# An antibody Fv against a rhodanese-like protein

The surface this antibody covers is a patchwork: a basic stretch of helix and loop, a hydrophobic patch beside it, and glutamates along one edge. It belongs to a rhodanese-like domain-containing protein from Jeotgalicoccus.

Target: MDININEINTVLGKDGKVVIDVRETEELKETGFIPGAVHYPLSTFNLDELTLDKSKEYYLVCKSGGRSKRVQDHMLLHGYNANNIEGGMSEYHGVRSYF

Starting design: VH: QVQLQQPGAELVKPGASVKLSCKASGYTFTFYSIHWVKQRPGRGLEWIGRIDPGKDTTAYNEKFKSKATLTVDKPSSTAYMALSSLTSADSAVYYCARADPDDDYYMDYWGQGTTLTVSS VL: QAVVTQESALTTSPGETVTLTCRSSTGAVTTSNYANWVQEKPDHLFTGLIGGTSNRVPGVPARFSGSLIGDKAALTITGGQTEDEAIYFCALRYSGVWVFGGGTKLTVL

Folding the sequences together gives this model.
């Protein structure tokens, strides 16, 4: 629940746990992204279309935590287990993939 | 499919109040803020204020603090701007615009504006 | 209150590069002003192009770029097209309050 961006490896790739990057595609191109995270940009984020599995735990990442907090609040309202990752990509020191 | 729907026109008398609407669709209403902008011929654009339905916060241009009140109705995804004590100086086109509330603050989608005419 | 100043009009040709500028009366424009660029086409059709100085709104063509040049914010259109004929407004943020420039009418001939 209270997980920092640099602790992401405690949840990344674990059964039943999904990391979602909600930044826009151009941001991922510019800065790289966390390997193994699923990408759902905020601009097109739609729970009805995504059909996410409610039995899983979701961990939301953006640049600084603002956008991901909004997605967390929205997902919690709709019955998902959603956690916001504090610090965001601007504070991330781990491995990155690039397009 | 992001749309901000505004009524085309409003005709009101001096001294009255009006509540202008901006109905958002095609996105999650609480993910973005709504800004309000005034345009008069030859006077360019004036920023009135913004409302953030996700954080329940507002900010106003000081010039408009006693004139404008911004609210939202989240269930209908509608933003409102109430203008009070109307005068001919309030006759203008008023736009709502969606904006990134957290990082870059771009105002990406705009309504087509409501033309407010204040006339006796 | 701060005053934001833009060229009143500029003329370019298809394929040419043109740069529009946005000056602040309070001093140099910085990234803390989060410069925005907005396009107005006939019949009150506004669309956002750039925010945060240089960040393109998703879906905006790559020929539009934002930057700081000297003490001003700038919108550069690289390889301009006839449909780029429009009025372009910049807006600068000062402690959470936005101020728009007067707009630049771009003619593409």
């Amino acid at each position: 629940m209270d997980i920092n961006i640099n602790e992401i490896n405690t949840v990344l790739g674990k059964d039943g746990k999904v990391v979602i990057d909600v930044r826009e595609t151009e941001e991922l191109k510019e800065t790289g992204f966390i390997p193994g995270a699923v990408h759902y940009p905020l601009s097109t984020f739609n729970l009805d279309e995504l059909t996410l599995d409610k039995s899983k735990e979701y961990y939301l990442v953006c640049k600084s935590g603002g956008r991901s907090k909004r997605v967390q609040d929205h997902m919690l309202l709709h019955g998902y287990n959603a956690n916001n990752i504090e610090g965001g990509m601007s504070e991330y020191h781990g491995v990155r993939s690039y397009f | 499919q992001v749309q901000l729907q505004q009524p085309g026109a409003e005709l009101v008398k001096p001294g009255a109040s009006v509540k202008l609407s901006c109905k958002a669709s095609g996105y999650t209403f609480t993910f973005y803020s709504i800004h309000w902008v005034k345009q008069r011929p030859g006077r360019g654009l004036e920023w009135i204020g913004r409302i953030d339905p996700g954080k329940d916060t507002t900010a106003y241009n000081e010039k408009f603090k006693s004139k404008a009140t911004l609210t939202v109705d989240k269930p209908s995804s509608t933003a409102y701007m109430a203008l009070s004590s109307l005068t001919s100086a309030d006759s203008a086109v008023y736009y709502c615009a969606r904006a990134d509330p957290d990082d870059d603050y771009y105002m990406d989608y705009w309504g087509q504006g409501t033309t407010l005419t204040v006339s006796s | 209150q701060a005053v934001v100043t833009q060229e009143s009009a500029l003329t370019t040709s298809p394929g040419e590069t043109v740069t529009l500028t946005c000056r602040s009366s309070t001093g140099a424009v910085t990234t803390s002003n989060y410069a925005n660029w907005v396009q107005e086409k006939p019949d009150h059709l506004f669309t956002g192009l750039i925010g945060g100085t240089s960040n393109r709104v998703p879906g905006v063509p790559a020929r539009f770029s934002g930057s700081l040049i000297g003490d001003k914010a700038a919108l550069t259109i690289t390889g301009g097209q006839t449909e780029d004929e429009a009025i372009y407004f910049c807006a600068l943020r000062y402690s959470g309050v936005w101020v728009f420039g007067g707009g630049t009418k771009l003619t593409v001939l």

Numbering runs sequentially along each chain, and residues labelled VH or VL are the antibody's. Every structure and binding effect here is a computed estimate, still awaiting experiment. Each trial modifies the parent, meaning the best design so far.

## Trial 1: VH D52E and P101T

VH D52 forms a salt bridge with target R70, and VH P101 leans against the same arginine. With these substitutions, predicted binding appears greatly diminished. No reliable pose emerges; perhaps the longer acid fits poorly, or the loop needs proline's rigidity.

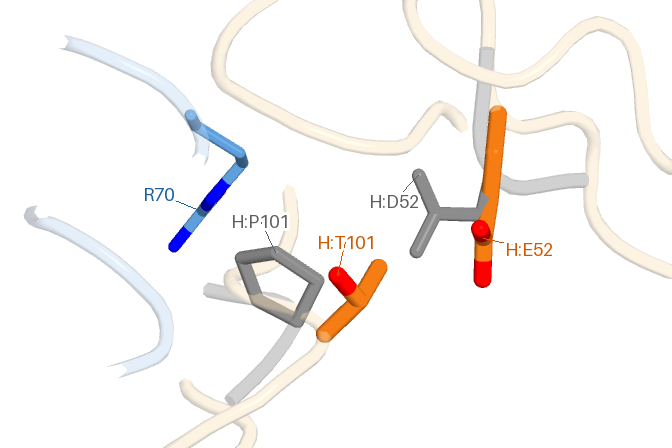
VH D52E and P101T near target R70, with old side chains gray, new ones orange and target residues blue. Dashes in these pictures mark polar contacts in a single prediction; some don't hold up in repeat predictions, and the text doesn't count them.

## Trial 2: VH F31Y and D103N

VH F31 nestles among target L42, F45, R70, V71 and H74. VH D103 hydrogen-bonds to target S64 and pairs with R67. What happens to predicted binding is that it plummets. The pose is uncertain, but a hydroxyl in a greasy patch and a lost charge are both plausible costs.

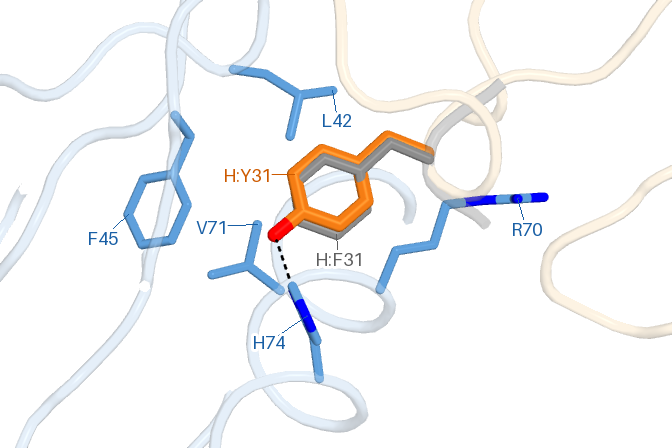
VH F31Y with target L42, F45, R70, V71 and H74.

## Trial 3: VH Y32Q and Y106W

VH Y32 rests on target L42, while VH Y106 grazes target E24. The way I see it, this pair is a large predicted loss for binding. Without a trustworthy pose, I can only suggest that glutamine covers leucine poorly.

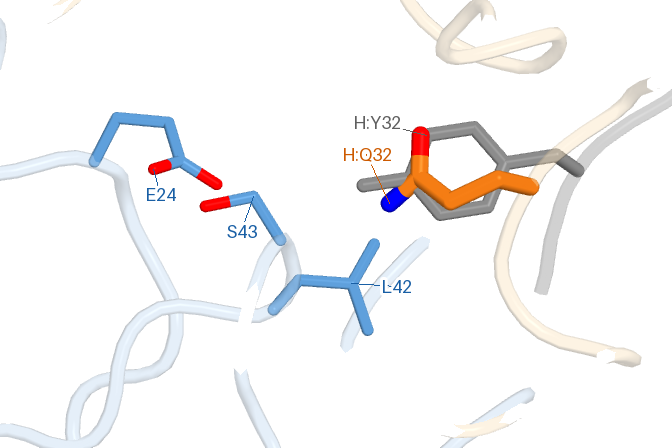
VH Y32Q with target E24, L42 and S43.

## Trial 4: VH G54W and D104L

VH G54 only brushes target R70, and VH D104 has no lasting contact. The pair is predicted to stabilize the complex. VH W54 lies across target K69, R70 and D73, hydrogen-bonding to D73, while VH K55 stops resting on R70. VH L104 meets target E27 and R67. Added contact may help, as may removing an acid near E27. This becomes the parent.

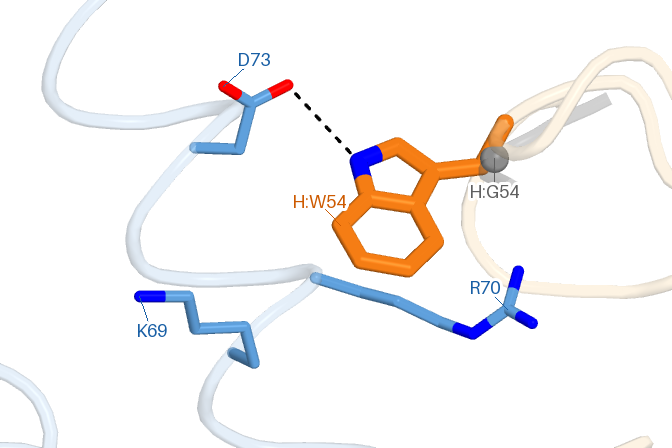
VH G54W with target K69, R70 and D73.

## Trial 5: VH Y32F and L104D

VH Y32 touches target L42, and VH L104 touches target E27 and R67. Placed in the parent, these substitutions shift predicted binding very unfavorably. VH F32 keeps L42 and adds target S43. VH D104 pairs with target K63 but sits near E27, so repulsion may outweigh the new salt bridge.

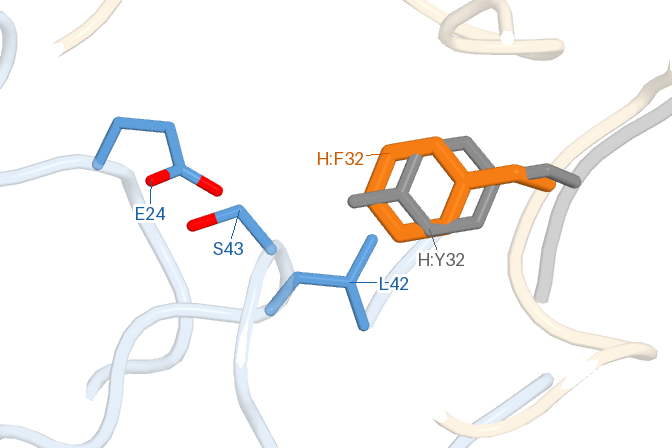
VH Y32F with target E24, L42 and S43.

## Trial 6: VH W54E and P101R

VH W54 spans target K69, R70 and D73, and VH P101 adjoins R70. The predicted outcome is a large loss of binding. VH E54 bridges to R70 but approaches D73, while VH R101 presses against R70. Both place like charges together, which probably hurts.

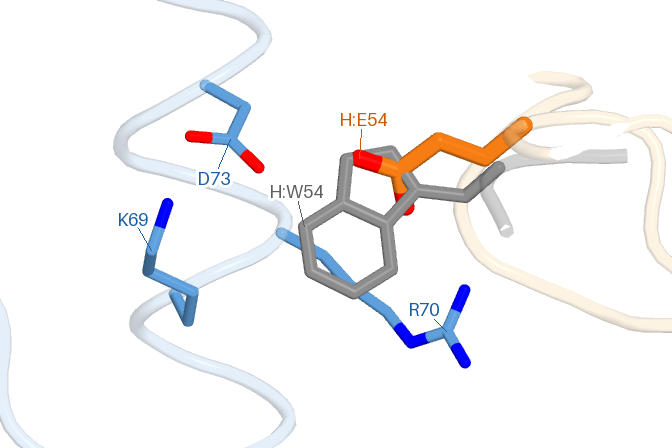
VH W54E with target K69, R70 and D73.

## Trial 7: VH Y32V and D102L

VH Y32 covers target L42; VH D102 touches target G66 and pairs with R70. In their place, valine and leucine appear to diminish predicted binding sharply. No dependable pose results, though leucine certainly cannot form that salt bridge.

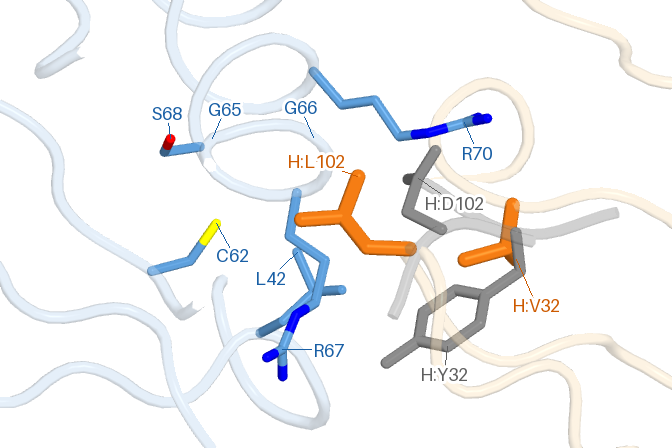
VH D102L and Y32V overlaid on the parent's pose, near target L42, G66, R67 and R70.

## Trial 8: VH Y32E and D103T

VH Y32 meets target L42, while VH D103 engages target K63, S64 and R67. Predicted binding goes far down. The placement is unresolved; I suspect the cost of putting a charge by L42 or removing one from R67.

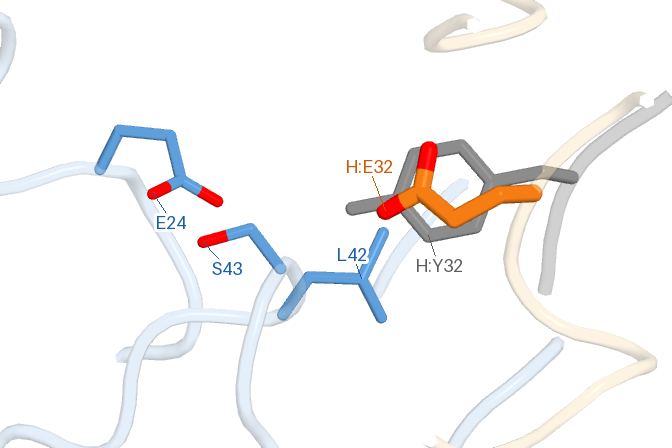
VH Y32E with target E24, L42 and S43.

## Trial 9: VH D52W and D102Q

Both aspartates form salt bridges with target R70. I read this pair as a major predicted loss. No credible pose appears, possibly because R70 is stripped of both acidic partners.

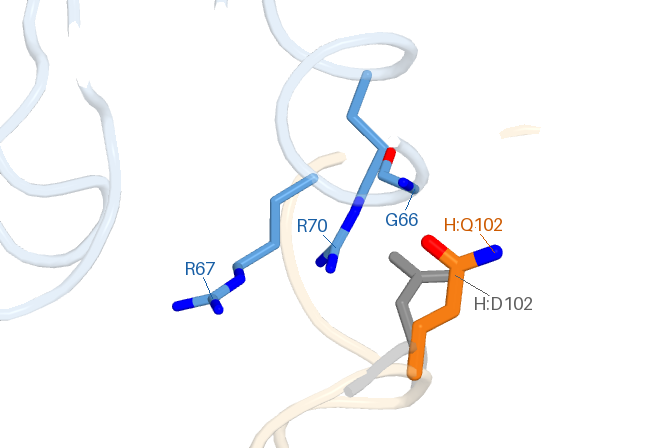
VH D102Q with target G66, R67 and R70.

## Trial 10: VH T28I and Y32D

VH T28 rests against target H74, and VH Y32 against target L42. The computed outcome is a strongly destabilized complex. The pose is unreliable, but a short acid seems a poor neighbor for leucine.

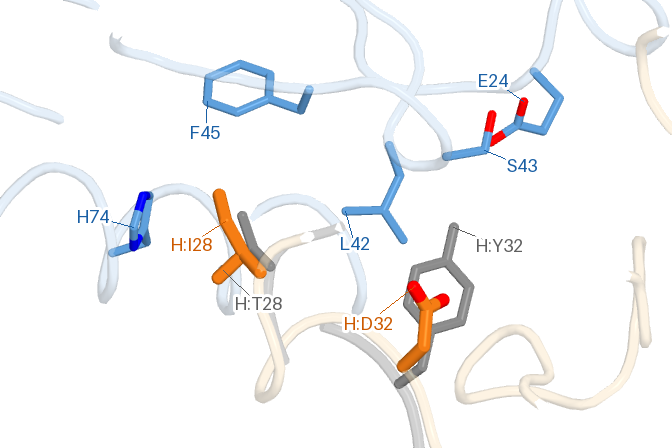
VH T28I and Y32D with target E24, L42, S43, F45 and H74.

## Trial 11: VH D103G and VL P58A

VH D103 holds target K63, S64 and R67; VL P58 touches target E24. In the parent, these substitutions shift predicted binding steeply downward. No convincing pose is found, and losing the aspartate's polar bonds is my likelier explanation.

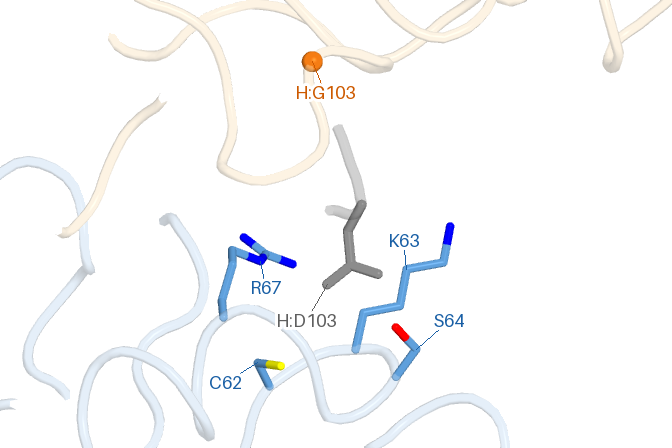
VH D103G overlaid on the parent's pose, with target C62, K63, S64 and R67.

## Trial 12: VH T28Q and K55L

VH T28 contacts target H74, and VH K55 sits near the like charge of target R70. The outcome is a large predicted loss of binding. The pose is uncertain, and the parent's contacts don't explain why: removing that lysine might have eased repulsion.

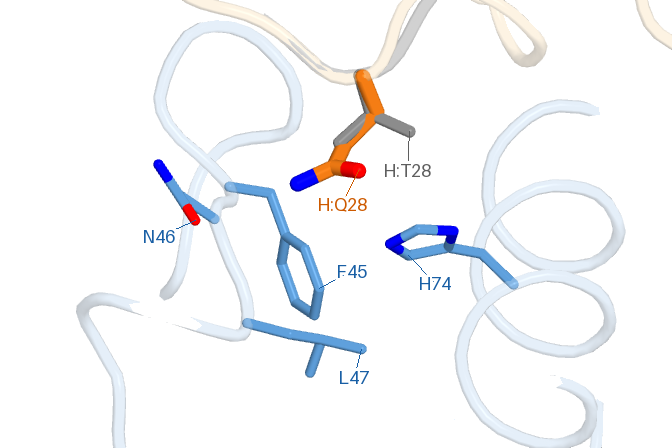
VH T28Q overlaid on the parent's pose, with target F45, N46, L47 and H74.

## Trial 13: VH W54G and L104N

VH W54 covers target K69, R70 and D73; VH L104 contacts target E27 and R67. With these substitutions, predicted binding appears essentially unaffected, and the parent stays. VH G54 just skims R70, VH K55 settles back onto it, and VH N104 hydrogen-bonds to E27.

This variant differs from the start only by VH D104N, yet matches the improved parent. I infer that removing the acid matters more than adding the tryptophan.

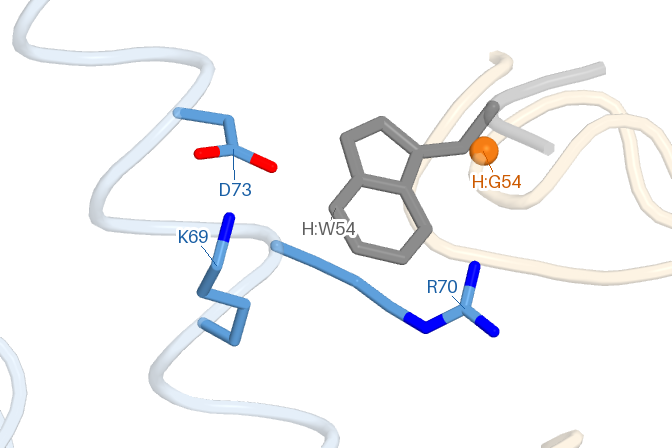
VH W54G with target K69, R70 and D73.

## Trial 14: VH Y32L and D52F

VH Y32 lies on target L42, and VH D52 pairs with target R70. What predicted binding does is fall a long way. VH L32 keeps L42, and VH F52 touches R70 without balancing its charge. VH W54 also loses target K69 and its hydrogen bond to D73. Nonpolar contact seems a poor replacement for the salt bridge.

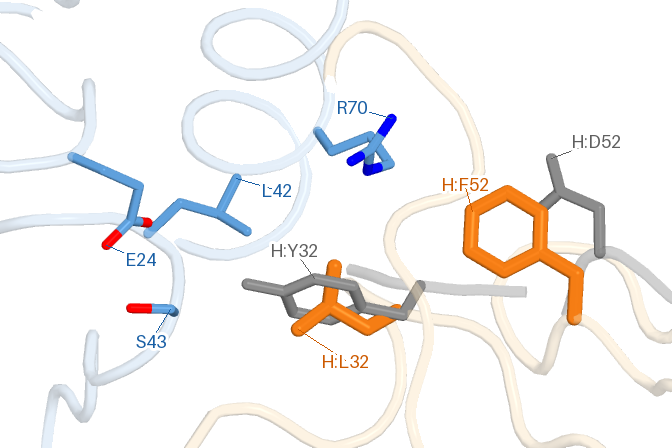
VH Y32L and D52F with target E24, L42, S43 and R70.

## Trial 15: VH D100E and VL R93W

VH D100 scarcely reaches target R67, and VL R93 makes no persistent contact. As I see it, this is a large predicted gain for binding. VH E100 now lies against R67, VL W93 stays off the target, and VH P101 leaves target R70. Longer reach may help, as may one less positive charge against a basic surface, but the contacts can't apportion the credit. This becomes the parent.

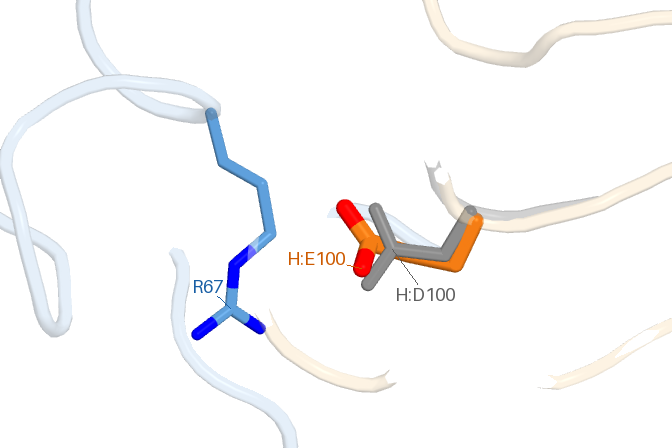
VH D100E with target R67.

## Trial 16: VH Y32N and D52L

VH Y32 contacts target L42, and VH D52 bridges to target R70. The pair is predicted to destabilize the complex severely. VH N32 leaves L42 and only grazes R70, while VH L52 loses contact. VH E100 picks up a salt bridge to R70, apparently too little to compensate.

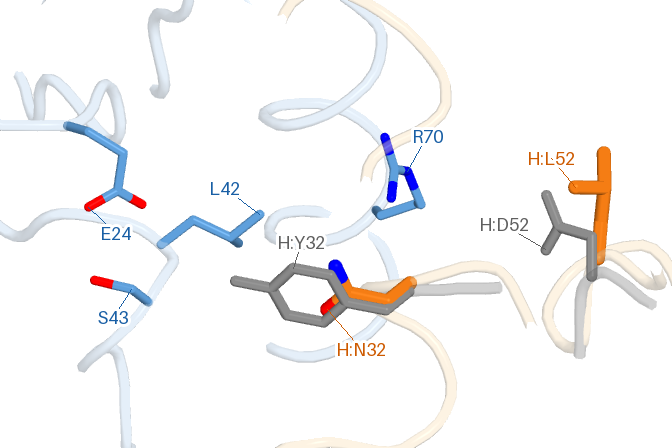
VH Y32N and D52L with target E24, L42, S43 and R70.

## Trial 17: VH D103G and L104E

VH D103 engages target K63, S64 and R67, and VH L104 touches target E27 and R67. These substitutions move predicted binding far in the unfavorable direction. Neither new residue holds the target, and VH D102 loses target G66, suggesting that this loop has lost much of its grip.

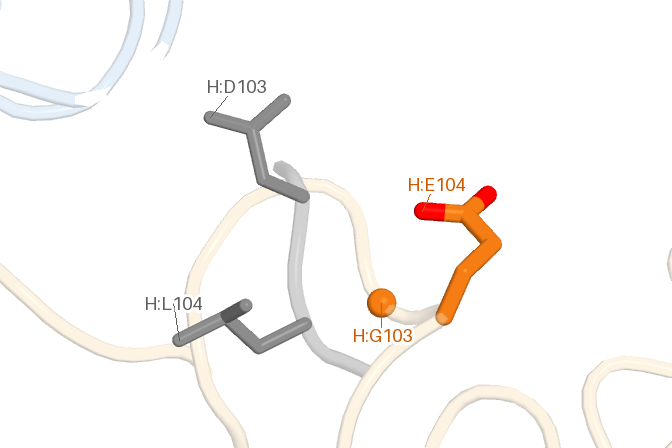
VH D103G and L104E, with the old binder overlaid on the new pose and no target residue close enough to draw.

## Trial 18: VH K55W and D103W

VH K55 lies near target R70, while VH D103 bonds with target S64 and R67. The predicted outcome is a heavy loss of binding. No pose can be trusted, but a bulky, neutral ring probably cannot do the aspartate's job.

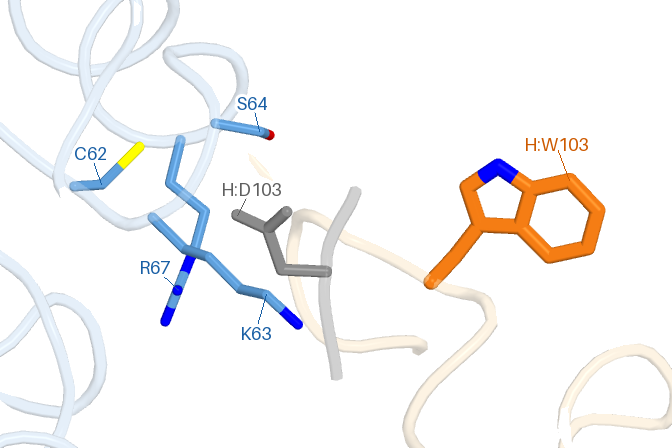
VH D103W overlaid on the parent's pose, with target C62, K63, S64 and R67.

## What this target wants

The best design comes from trial 15 and carries VH G54W, D100E and D104L with VL R93W. It is predicted to bind far better than the start, with a confidently modelled interface.

Final design: VH: QVQLQQPGAELVKPGASVKLSCKASGYTFTFYSIHWVKQRPGRGLEWIGRIDPWKDTTAYNEKFKSKATLTVDKPSSTAYMALSSLTSADSAVYYCARAEPDDLYYMDYWGQGTTLTVSS VL: QAVVTQESALTTSPGETVTLTCRSSTGAVTTSNYANWVQEKPDHLFTGLIGGTSNRVPGVPARFSGSLIGDKAALTITGGQTEDEAIYFCALWYSGVWVFGGGTKLTVL

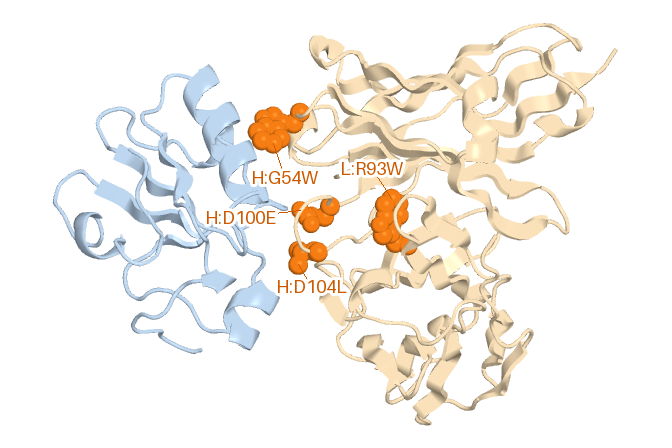
The final complex, with the target pale blue, the binder pale orange and side chains that differ from the start as orange spheres.

Because substitutions come in pairs, individual preferences are inferences. The predictions favor aspartates facing the basic stretch: VH D52 and D102 for target R70, and VH D103 for target K63, S64 and R67. They favor keeping the aromatic VH F31 and Y32 over the patch around target L42. At the edges, VH T28 meets target H74, and VL R56 pairs with target E26.

Beside target E27, they favor a neutral residue at VH 104, either leucine or asparagine. Tryptophan at VH 54 fits but appears dispensable, while VH E100 and VL W93 are supported only together. The predictions argue against trading the three aspartates for neutral side chains, and against placing like charges by target E27, R70 or D73, even when a new salt bridge comes with the change.